# Shaping a Minibinder Against a Phocaeicola PAS Domain-Containing Protein

The target was a PAS domain-containing protein from Phocaeicola, possibly a single domain of it: MAQTLYDVDESEEVARILFSPTMVQEGRISHNAFFLEQLRSGKWEKYLSVWRTLHKTPTRENVTFPPRTPGDEVFGYATLNVGIIHTQDIMDCTARVKRNVEDENHYHVGIFYELAQQPIVGRCDAVSFMALTMALANKATLIPFPK

The starting minibinder had 65 residues: DEEEDAERVFERLLKDMEFAGASEIRAVRRKYRRRRRRLSADSPSAREVLRSMDSIADDFFRKNR

The predicted pose of the binder on its target:
Amino acid sequence: MAQTLYDVDESEEVARILFSPTMVQEGRISHNAFFLEQLRSGKWEKYLSVWRTLHKTPTRENVTFPPRTPGDEVFGYATLNVGIIHTQDIMDCTARVKRNVEDENHYHVGIFYELAQQPIVGRCDAVSFMALTMALANKATLIPFPK
Amino acid sequence: DEEEDAERVFERLLKDMEFAGASEIRAVRRKYRRRRRRLSADSPSAREVLRSMDSIADDFFRKNR
């Protein structure tokens, strides 16, 4: 079990927490949910943070995100199979789920994007990246938190 | 060129799908079909753009009937 949690297996499900009104559009997951953002520290994200649901299922109570902007609130999460994510490459843009080796938390994983085999850091306007994030949104299942 | 034309249509489609409410899905699909029909793809790069666009569109319209 501990060895499995080090390595991210393609059979696993991951969860993207939906904490901004731009991430859900009339009950539909927006591709904005999969964009890399600028962190509160001012640094640009190098990967999209996701939860390994094998270890912990997100709940309203265990998701503790500081609001980034006024009006942010946690709506629920989007689930995706890791193997499905790895098949969504579009043109020169790829997405891979990895454990960040510099992170001491074994359960902290991310979706790492590349464009033309170069890491994407922060905002990306390429059509292939926009399409890849739409593909992820189309494949994801929305799990709203109960009110 | 063919690739740029396809990419422009793809980018517009992505925006239309992003902001479409339930009542707009049929119109977005119709607009996409009209624009898609005008595109040609002789080059491998243009064909790849069209294949990707068609795949994304098919998934979206299937999910949002």

The site centred on a helical stretch of the target bearing the nonpolar residues Val127, Met130, Ala131, Met134 and Ala135, with loop residues Ile90 and Met91 alongside. Polar groups bordered this patch, in the target segment from Gln25 to Asn32 and at Asn138 and Lys139. The binder faced the site mainly with helices 1 and 3 and the loop after helix 1.

All structures and effects on binding here are a prediction model's presumably reasonable guesses, and none was measured. Each variant carried a replacement in the binder and was compared with the parent sequence, the best design up to that point.

## 1. Glu48→Arg

Glu48, in binder helix 3, rested against target Met91. With the binder modified by Glu48→Arg, predicted affinity held about steady, and the parent sequence was retained. Arginine found no lasting contact with the target, suggesting that the original contact contributed little.

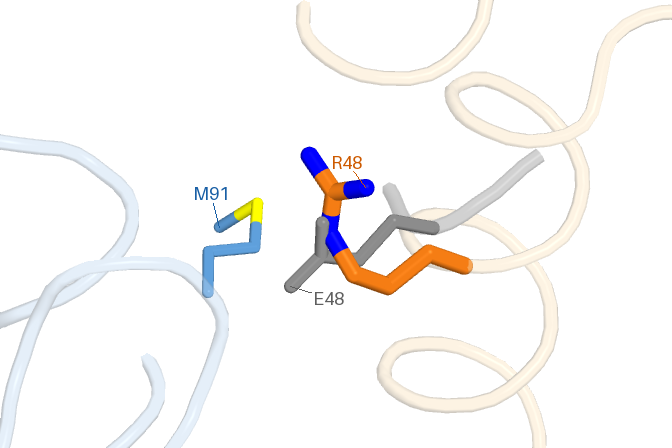
Glu48→Arg beside target Met91, with the old side chain gray, the new one orange and the target's residues blue. Throughout, dashed lines are the polar contacts of just the one model drawn; the text counts only contacts that most of the models share.

## 2. Ala20→Trp

Ala20, in the binder loop, made a backbone hydrogen bond to target Arg28. Following Ala20→Trp, the complex was predicted to be far less stable. The variant could not be placed reliably on the target. The bulky indole may have kept the loop from approaching Arg28.

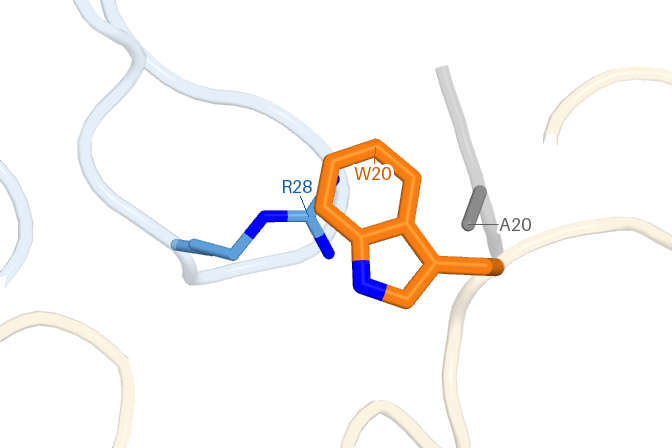
Ala20→Trp near target Arg28, with the variant laid onto the parent's pose.

## 3. Phe10→Tyr

Phe10, in binder helix 1, lay against target Met91, Val127 and Ala131. As a result of Phe10→Tyr, much of the predicted affinity was lost. No dependable binding arrangement emerged. Tyrosine adds only a hydroxyl, but that polar group would probably be costly to bury among these nonpolar neighbours.

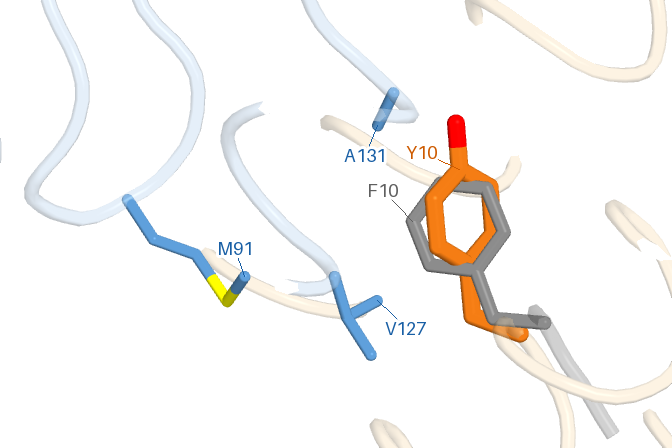
Phe10→Tyr with target Met91, Val127 and Ala131.

## 4. Ser52→Pro

Ser52, in binder helix 3, only grazed target Ile90 and Met91. The computed effect of Ser52→Pro on binding was strongly detrimental, and the binder's position became uncertain. Proline lacks the amide hydrogen needed for helical hydrogen bonding, so it may have distorted helix 3.

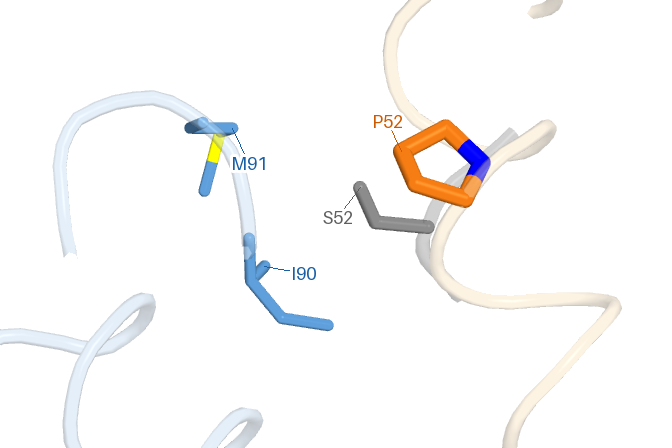
Ser52→Pro beside target Ile90 and Met91.

## 5. Phe19→Ser

Phe19, at the end of binder helix 1, had no persistent contact with the target. The predicted outcome for Phe19→Ser was a large gain of affinity, and this variant became the parent sequence. Serine made no steady contact either, so the contacts did not explain the gain. Removing an unused aromatic group may have helped the adjoining loop settle.

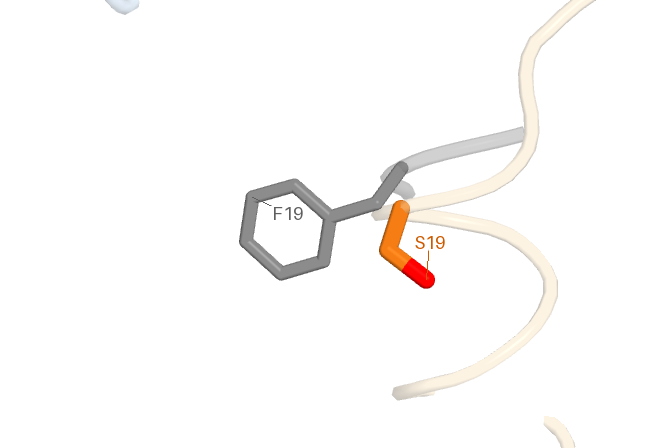
Phe19→Ser, with no target residue close enough to be drawn.

## 6. Gly21→Ala

Gly21, in the binder loop, brushed target Glu26. Versus the parent sequence, Gly21→Ala was predicted to bind far worse. Alanine lightly touched target Glu26 and Arg28, while binder Ala22 lost its backbone hydrogen bond to Glu26. Glycine allows backbone angles that alanine disfavors, and the loop plausibly needed that freedom.

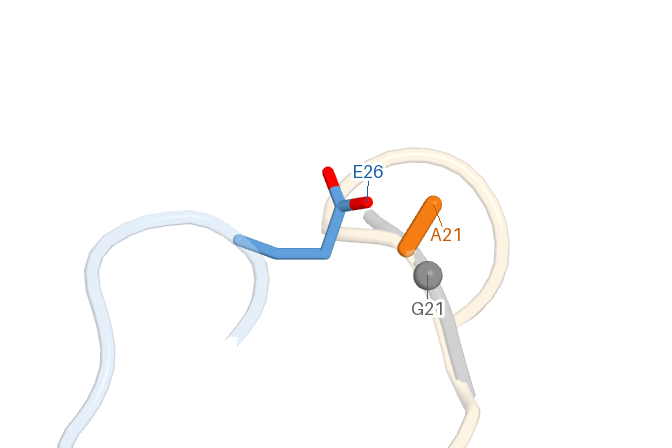
Gly21→Ala near target Glu26.

## 7. Lys63→Tyr

Lys63, in binder helix 3, hydrogen-bonded to the backbone of target Ala137, Asn138 and Ala140 and leaned on Asn138. When the binder was modified through Lys63→Tyr, its predicted affinity fell sharply. No trustworthy complex was obtained. Lysine's flexible chain and ammonium group suit the exposed carbonyls at a helix end, an arrangement tyrosine probably could not reproduce.

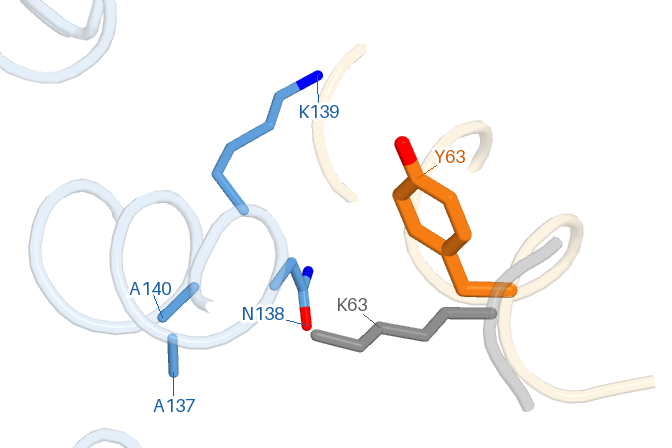
Lys63→Tyr with target Ala137, Asn138, Lys139 and Ala140.

## 8. Ala20→Leu

Binder Ala20 tied the loop to target Arg28 through a backbone hydrogen bond. Following Ala20→Leu, the modelled complex was far less stable, and its geometry was unresolved. Since both leucine and tryptophan fared badly, this position seemed to have room for only a small side chain.

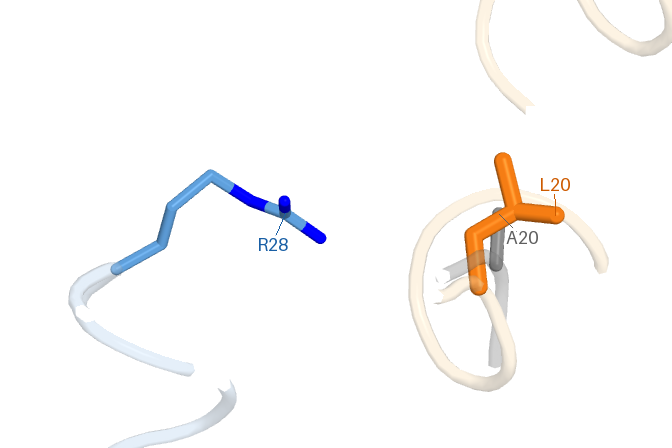
Ala20→Leu near target Arg28.

## 9. Phe60→Trp

Phe60, in binder helix 3, sat against target Arg28. As a result of Phe60→Trp, a great deal of computed affinity was lost. Tryptophan contacted target Asn138 instead. An aromatic ring can pair favorably with arginine's flat, charged end, and the larger indole apparently did not fit in the same place.

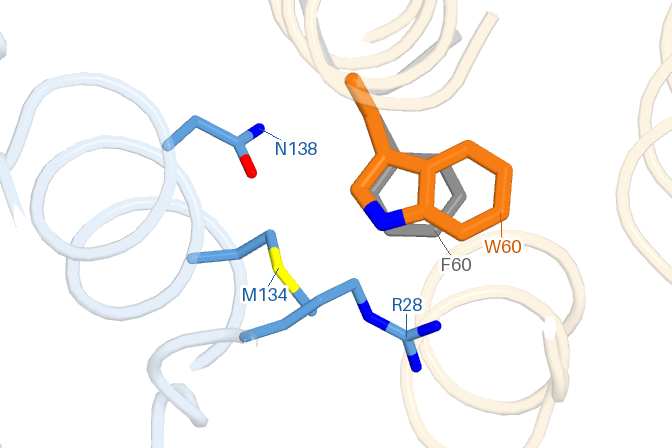
Phe60→Trp with target Arg28, Met134 and Asn138.

## 10. Leu14→Ile

Leu14, in binder helix 1, nestled against target Met130, Ala131 and Met134. The predicted effect of Leu14→Ile on binding was favorable, and the replacement was carried forward.

Isoleucine kept the Met130 and Ala131 contacts, while binder Glu18 gained packing against target Met134 and a hydrogen bond to the backbone of target His31. Hydrogen bonds from binder Ala22 to target Glu26 and from binder Lys63 to target Ala137 were lost. The altered branching may have let helix 1 seat better, outweighing those losses.

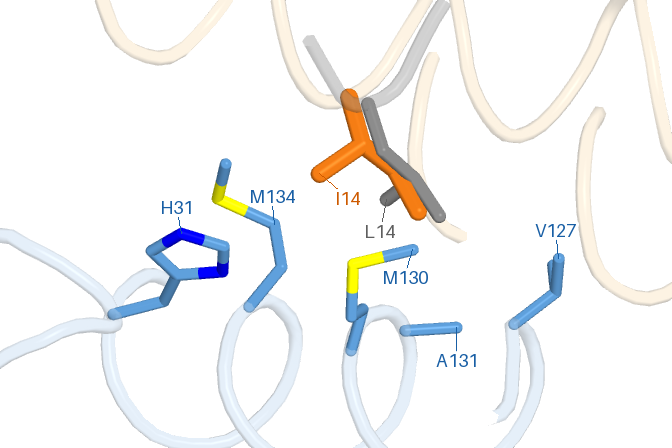
Leu14→Ile with target His31, Val127, Met130, Ala131 and Met134.

## 11. Ser52→Pro

In the updated parent sequence, binder Ser52 just reached target Ile90. For Ser52→Pro in this background, the prediction was a loss of affinity. Proline packed against Ile90, but binder Glu48 and Val49 both left target Met91, and binder Ile14 exchanged target Ala131 for His31. These shifts were consistent with proline disturbing helix 3.

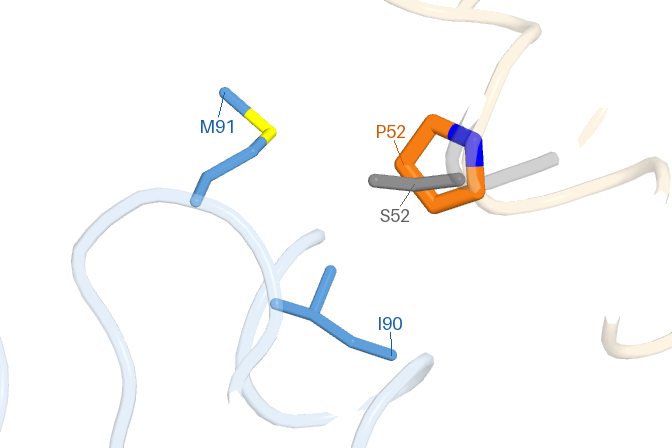
Ser52→Pro with target Ile90 and Met91.

## 12. Glu18→His

Glu18, in binder helix 1, made a backbone hydrogen bond to target Arg28 and hydrogen-bonded to target Ser30 and the His31 backbone. It also lay against target Ser30, His31 and Met134. Compared with the parent sequence, Glu18→His was expected to bind far worse. The variant had no well-defined placement. A mostly neutral imidazole probably could not stand in for the carboxylate as a hydrogen-bond acceptor.

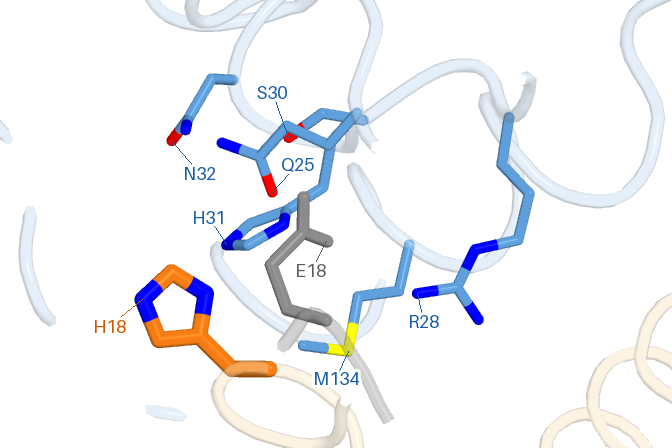
Glu18→His with target residues including Arg28, Ser30, His31 and Met134.

## 13. Phe60→Tyr

Binder Phe60 still rested on target Arg28. Once the binder was modified by Phe60→Tyr, its modelled affinity fell steeply. No reliable structure was available to show why. Together with the tryptophan variant, the result suggested a snug space that tolerated little addition to the phenyl ring.

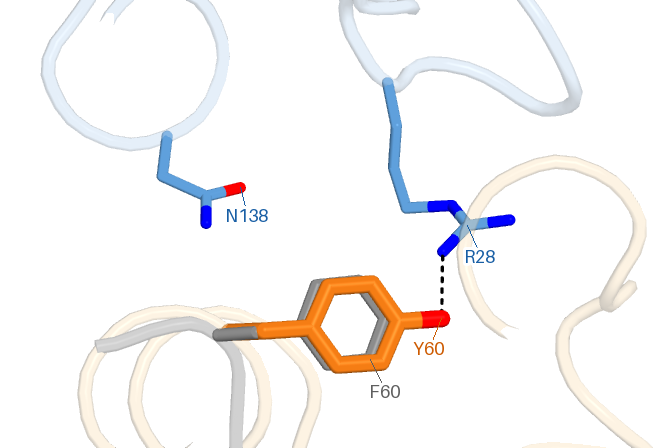
Phe60→Tyr near target Arg28 and Asn138.

## 14. Glu18→Asp

Binder Glu18 held its hydrogen bonds to target Arg28, Ser30 and His31 and touched target Met134. Following Glu18→Asp, the complex was predicted to be more stable, and the variant became the parent sequence.

Aspartate preserved the hydrogen bonds but gave up Met134. Binder Ile14 gained contacts with target His31 and Met134, and binder Lys15 with target Met130. The shorter side chain likely kept the carboxylate engaged while letting helix 1 pack more closely.

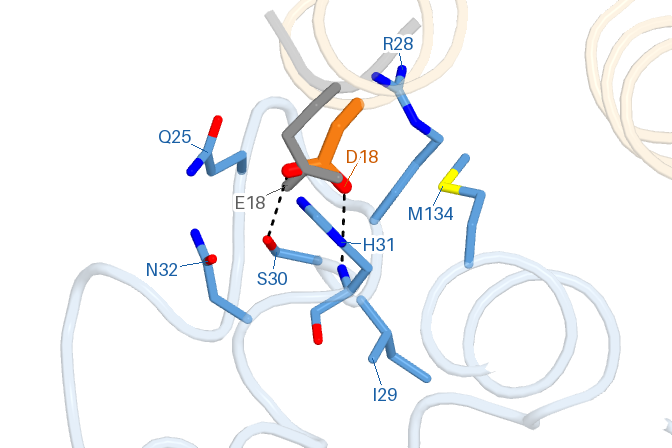
Glu18→Asp with target residues including Arg28, Ser30, His31 and Met134.

## 15. Asp18→Thr

Binder Asp18 now carried the hydrogen bonds to target Arg28, Ser30 and His31. As a result of Asp18→Thr, predicted affinity dropped greatly. Threonine made none of those bonds and lay against target His31, Met130 and Met134. Binder Phe10 and Glu11 changed their contacts, and binder Ile14 lost target His31 and Met134. Without the carboxylate, helix 1 appeared to slip across the site.

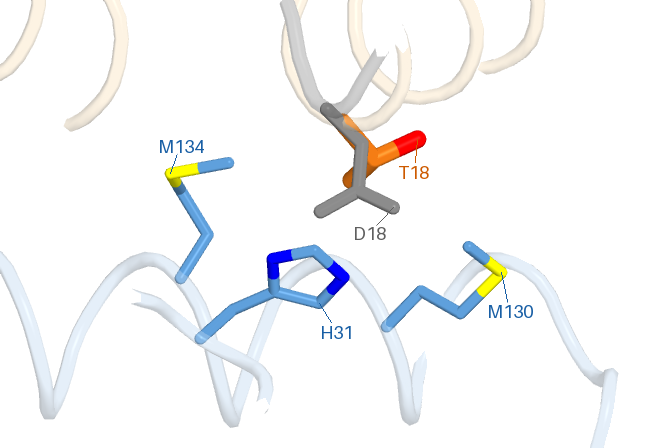
Asp18→Thr with target His31, Met130 and Met134, the parent binder laid onto the variant's pose.

## 16. Phe10→Trp

Binder Phe10 contacted target Val127 and Ala131. The modelled effect of Phe10→Trp on binding was detrimental. Tryptophan kept both contacts and added target Ile90, so the contacts alone did not explain the loss. Like tyrosine, it is larger than phenylalanine and carries a polar group, which may have suited this patch poorly.

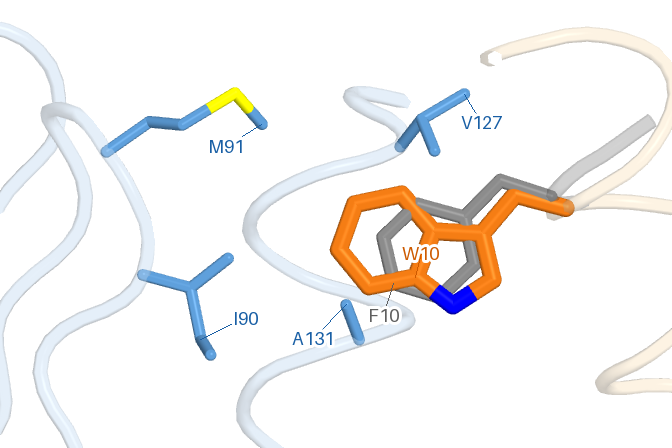
Phe10→Trp with target Ile90, Met91, Val127 and Ala131.

## 17. Ser52→Ala

Binder Ser52 by now sat against target Ile90. The predicted outcome for Ser52→Ala was essentially no change in affinity, and serine was retained. Alanine only skimmed Ile90. The hydroxyl therefore seemed dispensable, supporting the idea that proline's penalty came from its effect on the backbone.

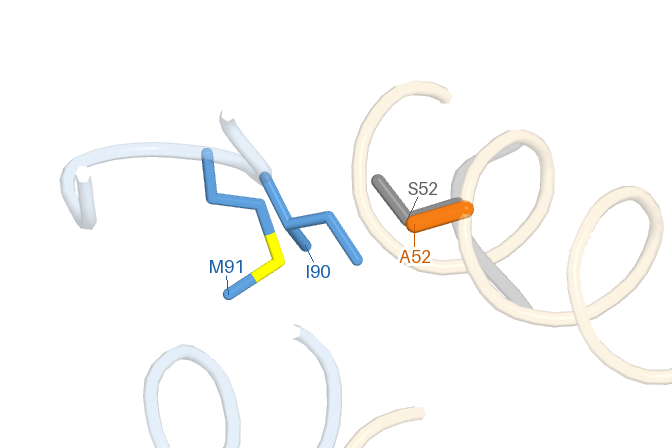
Ser52→Ala beside target Ile90 and Met91.

## 18. Met17→Ile

Met17, in binder helix 1, made a backbone hydrogen bond to target Arg28 and pressed against target Met134. Versus the parent sequence, Met17→Ile was predicted to bind worse.

Isoleucine kept both interactions, and new hydrogen bonds joined binder Asp18 to target Gln25 and His31, and binder Ala22 to target Glu26. However, binder Phe10 lost target Val127, and binder Ile14 lost target Ala131 and Met134. The stiffer, branched side chain may have cost more in nonpolar packing than those bonds repaid.

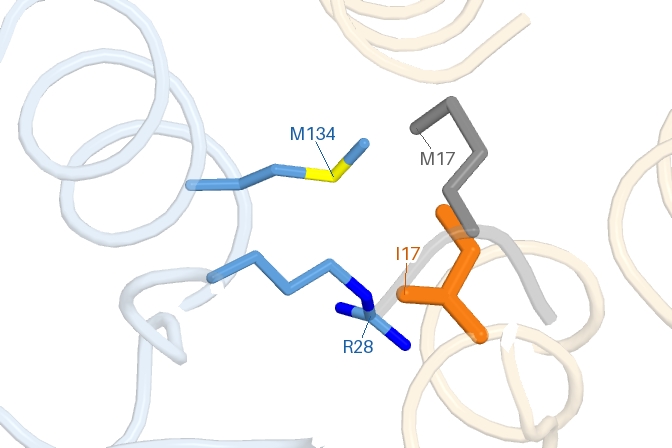
Met17→Ile with target Arg28 and Met134.

## The resulting design

The best design was variant 14, which carried Leu14→Ile + Glu18→Asp + Phe19→Ser. It was predicted to bind far better than the starting sequence, with a confidently modelled interface.

Its sequence was: DEEEDAERVFERLIKDMDSAGASEIRAVRRKYRRRRRRLSADSPSAREVLRSMDSIADDFFRKNR

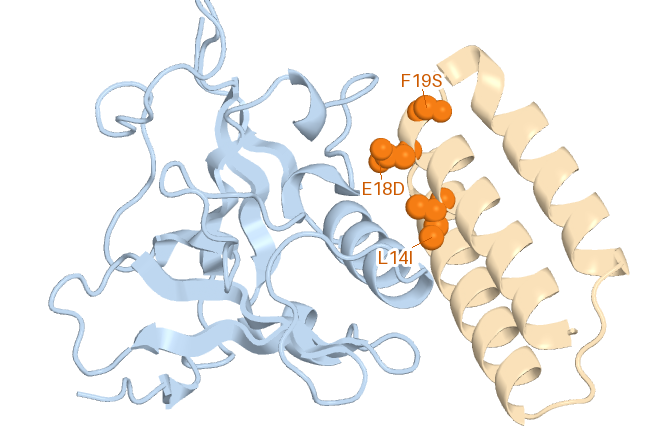
The whole final complex, with the target pale blue, the binder pale orange and side chains that differ from the start as orange spheres.

## What this target wants from a binder

On binder helix 1, the predictions favored a nonpolar face of Phe10, Ile14 and Met17 over target Val127, Met130, Ala131 and Met134. Beside it, they favored a carboxylate at position 18, preferably aspartate, to engage target Ser30 and the His31 backbone. Serine was preferred to phenylalanine at binder position 19, followed by the small loop residues Ala20 and Gly21.

On binder helix 3, they favored Phe60 against target Arg28 and Lys63 reaching the backbone of target Asn138 and Ala140. Binder Ile56 covered the nonpolar patch and binder Asp59 formed a salt bridge with target Lys139, although neither was varied. Binder positions 48 and 52 tolerated arginine and alanine, respectively.

The predictions disfavored tyrosine or tryptophan at binder positions 10 and 60, isoleucine at 17, histidine or threonine at 18, added bulk at 20 or 21, proline at 52 and tyrosine at 63.